# Residue swaps in an antibody Fv against a cyclophilin-like protein

The target was a cyclophilin TM1367-like domain-containing protein from Chloroflexota.

Target sequence: MNQHKIKIKIGKIEIQGNMNGCETSIKLLDLLPIIAKVNTWGHEIYFPVGLGKEVEPNSSDIVESGSLAYWPPGDAFCIFYGKTPASTSTEIRAASPVTLLGNVLGDETVFKDVSSGEEITLERSS

Starting Fv sequence: VH: QVQLVQSGSEVKKPGASVTVSCKASGYNFTDFYMHWVRQAPGQGLEWIGWINPSNGDTNYGQKFEDRVSMTRETSISTAYMELRSLRSDDTAVYYCLTLIARYNYFKEYWGQGTLVTVSS VL: DIQMTQSPSTLSASVGDRVTITCRASQTIEDLLAWYQQKPGKAPNILIYKATNLENGVPARFSGGGSGTEFTLTISGLQPDDFATYYCQQSFEAPWTFGQGTKVEIK

All structures and binding effects described here were computed, and none was measured.

## Round 1: H:F32T/L:L32R

The first swaps replaced H:F32, which rested against W71, and L:L32, which lay against G42. (H: and L: mark the binder's heavy and light chains, target residues have no prefix, and each chain is numbered sequentially.) The binder bearing H:F32T/L:L32R was predicted to engage the target far less tightly than the starting design, which remained the baseline. No reliable pose emerged, so either the lost aromatic ring or the bulky new charge could have been responsible.

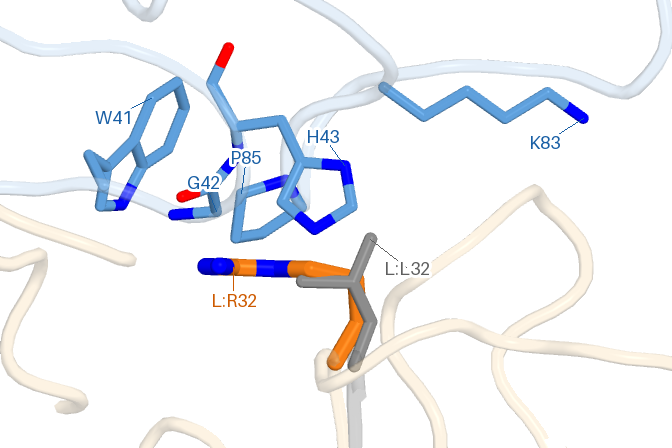
L:L32R laid onto the earlier pose near W41, G42, H43, K83 and P85, with the old side chain gray, the new one orange and target residues blue. Here and below, any dashes link polar atoms that lie close in one sampled model; the text follows the consensus of the predictions, so the two can differ.

## Round 2: L:L32R/L:F92I

The same arginine swap beside G42 was paired with isoleucine at L:F92, which had grazed K83 and T84. Modeling suggested that the pair greatly loosened binding, and it was dropped. The pose was again uncertain. Suspicion fell on the shared arginine, perhaps crowded or repelled by K83, although it was never tested alone.

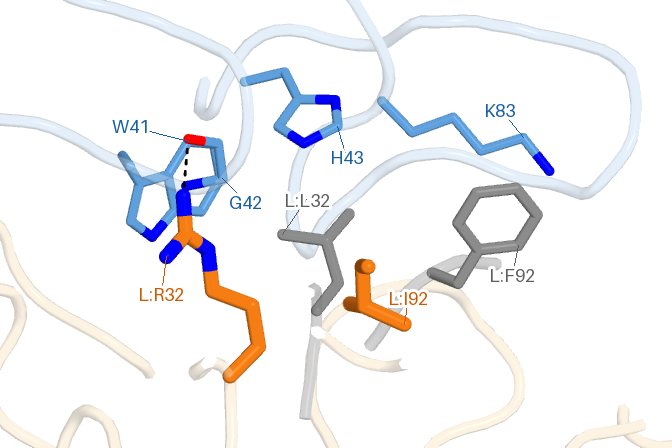
L:L32R/L:F92I with W41, G42, H43 and K83.

## Round 3: H:S54G/L:S91I

Two serines were replaced: H:S54 had brushed P97, and L:S91 had sat against P85. Compared with the baseline, the variant showed a loss of predicted affinity and was set aside. It could not be placed confidently. Isoleucine may have crowded P85, or glycine may have made CDR-H2 too flexible.

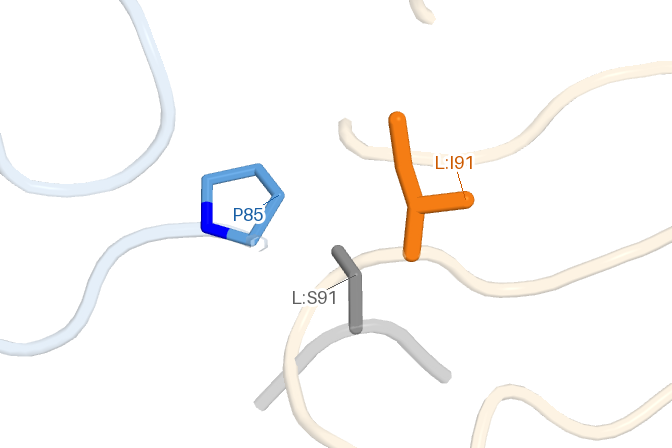
L:S91I with P85.

## Round 4: H:N52S/H:A101L/H:N104P/L:F92Y

H:N52 had hydrogen-bonded to D61 and H:A101 had contacted W71, while H:N104 only skimmed N39, as L:F92 did K83 and T84. With all four swapped, the binder was predicted to outperform the baseline and took its place.

H:L101 reached W41, Y46 and W71, the H:P104 backbone hydrogen-bonded to N39, and L:Y92 settled against K83, although H:S52 hardly met D61. Elsewhere, H:Y103 and L:K50 gained hydrogen bonds to the backbones of K37 and G42, respectively. Leucine plausibly filled the aromatic patch better and proline may have stiffened CDR-H3, but their contributions could not be separated.

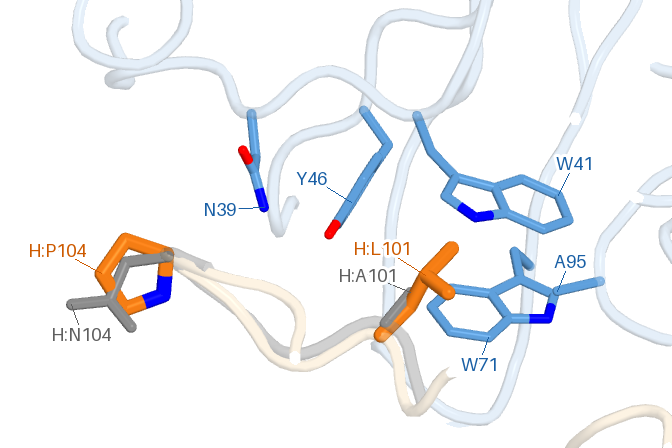
H:A101L/H:N104P with N39, W41, Y46, W71 and A95.

## Round 5: H:Y33I/H:S52K/H:L101I/H:Y105G

H:Y33 had hydrogen-bonded to D61 and R93, and H:L101 had covered the aromatic patch. H:S52 lightly touched D61, as H:Y105 did N39 and Y46. The computed outcome of replacing them was strongly negative for binding, so the baseline stood. No dependable pose was available, but isoleucine's inability to make the tyrosine's hydrogen bonds was one likely cost.

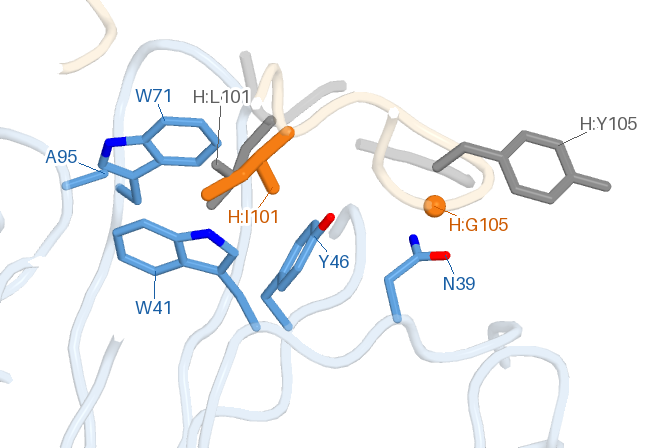
H:L101I/H:Y105G with N39, W41, Y46, W71 and A95.

## Round 6: H:D31G/L:L32I

H:D31 had leaned on P73 and bonded through its backbone to S96, while L:L32 contacted G42, H43 and K83. After both swaps, the Fv was expected to bind less readily and was not kept. Glycine retained the S96 bond but lost P73, and isoleucine only grazed G42. Thinner packing at both sites probably outweighed new H:F106 contacts with W71 and A95.

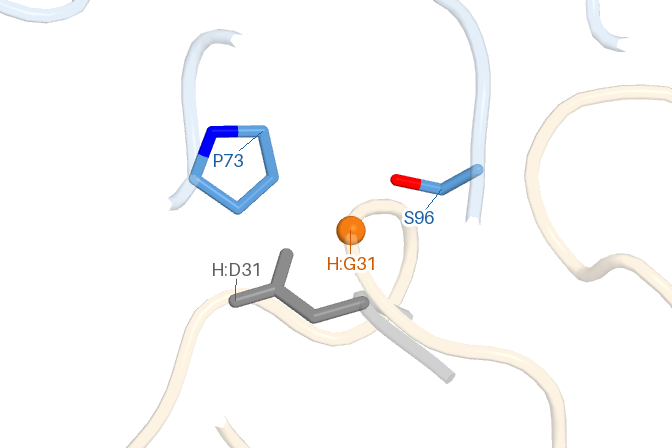
H:D31G with P73 and S96.

## Round 7: H:D31N/H:D57Y

Two aspartates were replaced: H:D31, beside P73 and S96, and H:D57, which formed a salt bridge with R93 close to the like-charged D61. The resulting binder was predicted to hold the target far less tightly than the baseline and was discarded. Asparagine preserved the old contacts, whereas tyrosine lay against R93 without pairing its charge. The lost salt bridge was the more visible explanation, though removing either negative charge might have mattered.

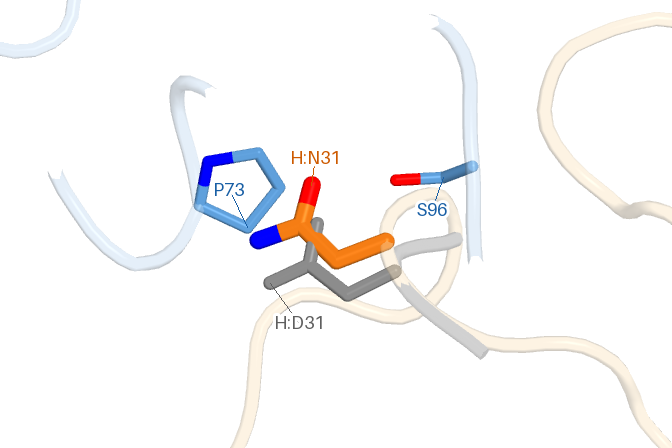
H:D31N with P73 and S96.

## Round 8: H:F32H/L:D31E

H:F32 had contacted W71 and A95, and L:D31 had hydrogen-bonded to H43. The modeled complex suggested that these swaps left binding about the same, and the baseline was retained. Histidine kept W71 but lost A95, while glutamate kept the H43 bond and added packing there. Preserving a ring and an acid apparently sufficed, unless opposing effects canceled.

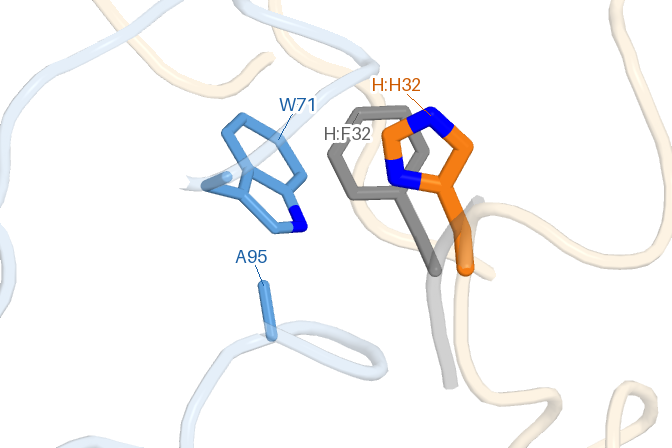
H:F32H with W71 and A95.

## Round 9: L:I29V/L:L32Q

L:I29 had no persistent target contact, while L:L32 lay against G42, H43 and K83. The binder carrying both swaps showed a large gain in predicted affinity and became the baseline.

Glutamine contacted only G42, and the pose shifted. H:F32 gained packing with P73, H:Y33 with A95 and H:D57 with R93, while some contacts, including that of H:L101 with W41, were lost. The benefit may have come from this reseating. Flexible, neutral glutamine could suit this polar edge better than leucine, isoleucine or charged arginine, but valine may also have reshaped CDR-L1.

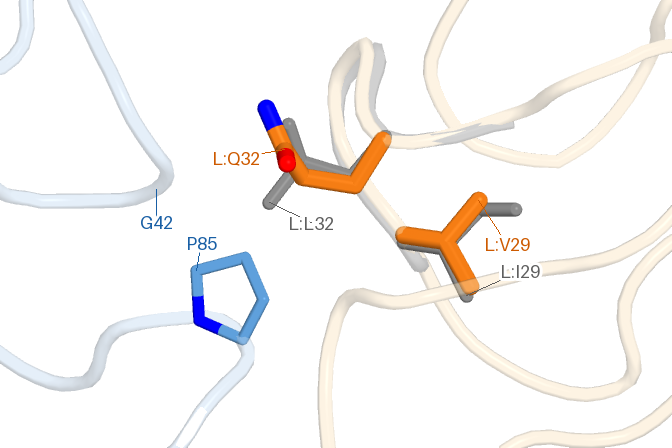
L:I29V/L:L32Q with G42 and P85, the old binder laid onto the new pose.

## Round 10: H:Y33Q/L:W96L

H:Y33 had bonded to D61 and R93 and contacted A86 and A95, while L:W96 lay against P85 and bonded to its backbone. The variant was predicted to underperform the baseline and was dropped. In a shifted pose, glutamine bonded to the A86 backbone, leucine made no lasting contact, and H:L101 left Y46 and W71. A new salt bridge from H:R102 to E44 apparently could not replace two rings that both packed and hydrogen-bonded.

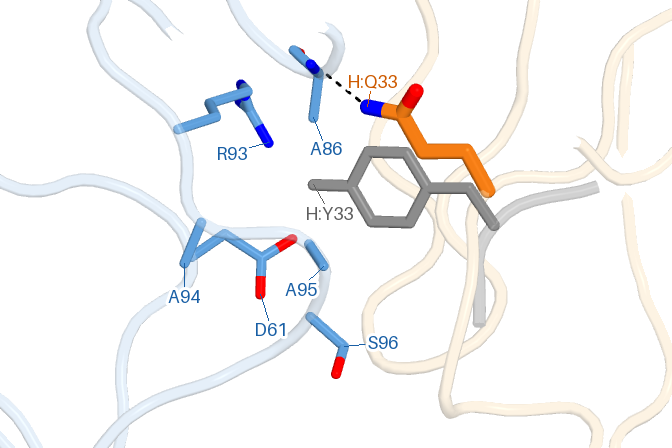
H:Y33Q with D61, A86, R93, A94, A95 and S96.

## Round 11: H:E108T/L:E93D

H:E108 had no stable contact with the target, and L:E93 only brushed K83. The computed outcome was positive for binding, and both swaps entered the baseline. L:D93 formed a salt bridge with K83, while H:T108 stayed out of contact. The shorter acid probably placed its charge better, although an indirect effect of threonine remained possible.

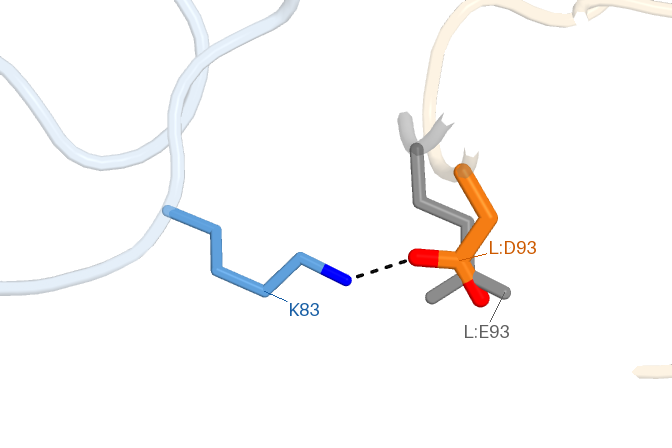
L:E93D with K83.

## Round 12: H:N55S/H:P104E/H:Y105T/L:A94L

These residues were peripheral: H:N55 grazed D61, H:P104 grazed N39 and Y46, H:Y105 grazed Y46, and L:A94 had no consistent partner. With the swaps, the Fv was expected to bind far less readily, leaving the baseline unchanged. The new side chains made faint contacts at most, with L:L94 skimming P85 through T88, and H:Y103 lost its hold on Y46 and G74. Replacing the neighboring proline and tyrosine may have disturbed the loop shape that presented H:Y103.

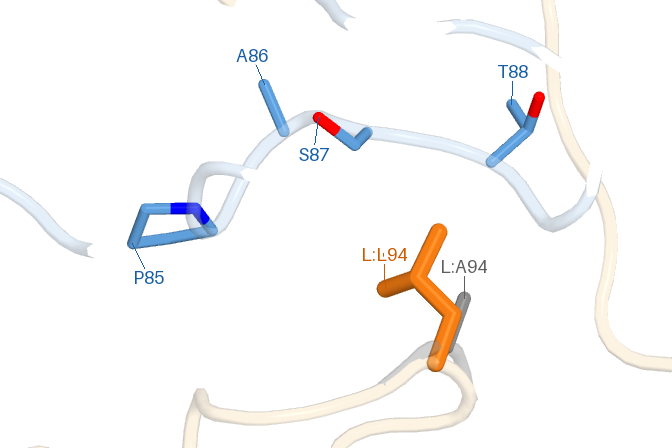
L:A94L with P85, A86, S87 and T88.

## Round 13: H:R102D/L:E30D

H:R102 made no sustained contact, whereas L:E30 lay against H43 and hydrogen-bonded to it. The binder bearing both aspartates was predicted to engage the target far less tightly and was rejected. L:D30 scarcely reached H43, H:D102 found no partner, and H:Y103 lost its bond to G74. Here the shorter acid seemed to lack reach, and the charge reversal may also have unsettled CDR-H3.

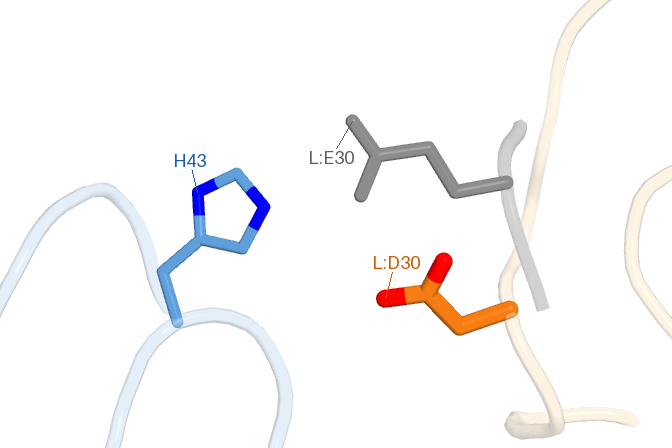
L:E30D with H43.

## Round 14: H:T30E/H:D31E

H:T30 had lightly touched S96, and H:D31 had engaged P73 and S96. The modeled complex suggested that two glutamates loosened binding, so neither was kept. H:E30 made no lasting contact, while H:E31 retained both partners and added a salt bridge with K53. These local contacts did not explain the decline, which may have reflected losses elsewhere: H:Y33 with A95, the H:Y103 bond to G74, and H:F106 with Y46.

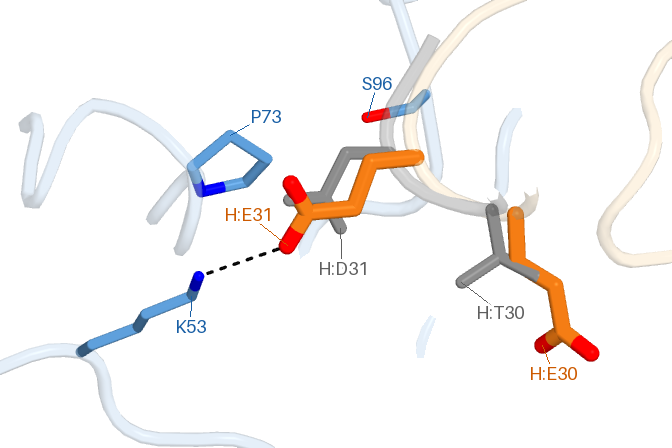
H:T30E/H:D31E with K53, P73 and S96.

## The final design and what the predictions favored

The best design combined H:N52S/H:A101L/H:N104P/H:E108T with L:I29V/L:L32Q/L:F92Y/L:E93D, from rounds 4, 9 and 11. It was predicted to bind far better than the starting Fv, with a confidently modeled interface.

Final Fv sequence: VH: QVQLVQSGSEVKKPGASVTVSCKASGYNFTDFYMHWVRQAPGQGLEWIGWISPSNGDTNYGQKFEDRVSMTRETSISTAYMELRSLRSDDTAVYYCLTLILRYPYFKTYWGQGTLVTVSS VL: DIQMTQSPSTLSASVGDRVTITCRASQTVEDQLAWYQQKPGKAPNILIYKATNLENGVPARFSGGGSGTEFTLTISGLQPDDFATYYCQQSYDAPWTFGQGTKVEIK

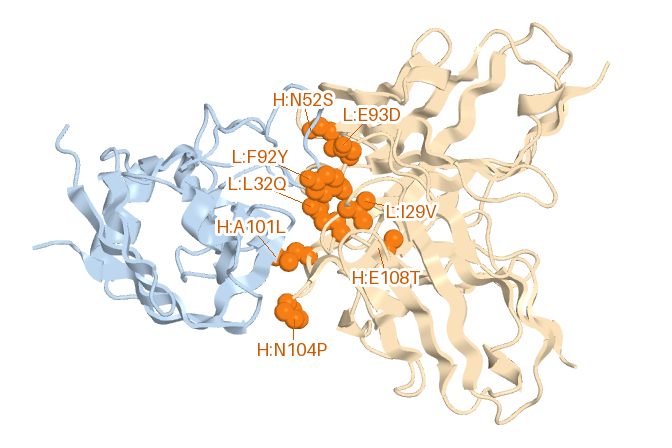
The final complex, with the target pale blue, the binder pale orange and side chains that differ from the start as orange spheres.

Because every round combined swaps, preferences at single positions remained inferences. The predictions favored hydrophobic and aromatic cover for W41, Y46 and W71, supplied by H:L101, H:Y103, H:F106 and a ring at H:32. They also favored rings able to hydrogen-bond, with H:Y33 facing D61 and R93, and L:W96 facing P85. Around these, acids of suitable length were preferred: aspartate at H:57 for R93 and at L:93 for K83, but glutamate at L:30 for H43. Designs fared best with neutral glutamine at L:32 and aspartate retained at H:31.

The predictions argued against arginine at L:32, a bulky residue at L:91, and removing the rings at H:33 or L:96. They also discouraged disturbing H:R102, H:P104 and H:Y105, which touched little themselves but may have held CDR-H3 in shape.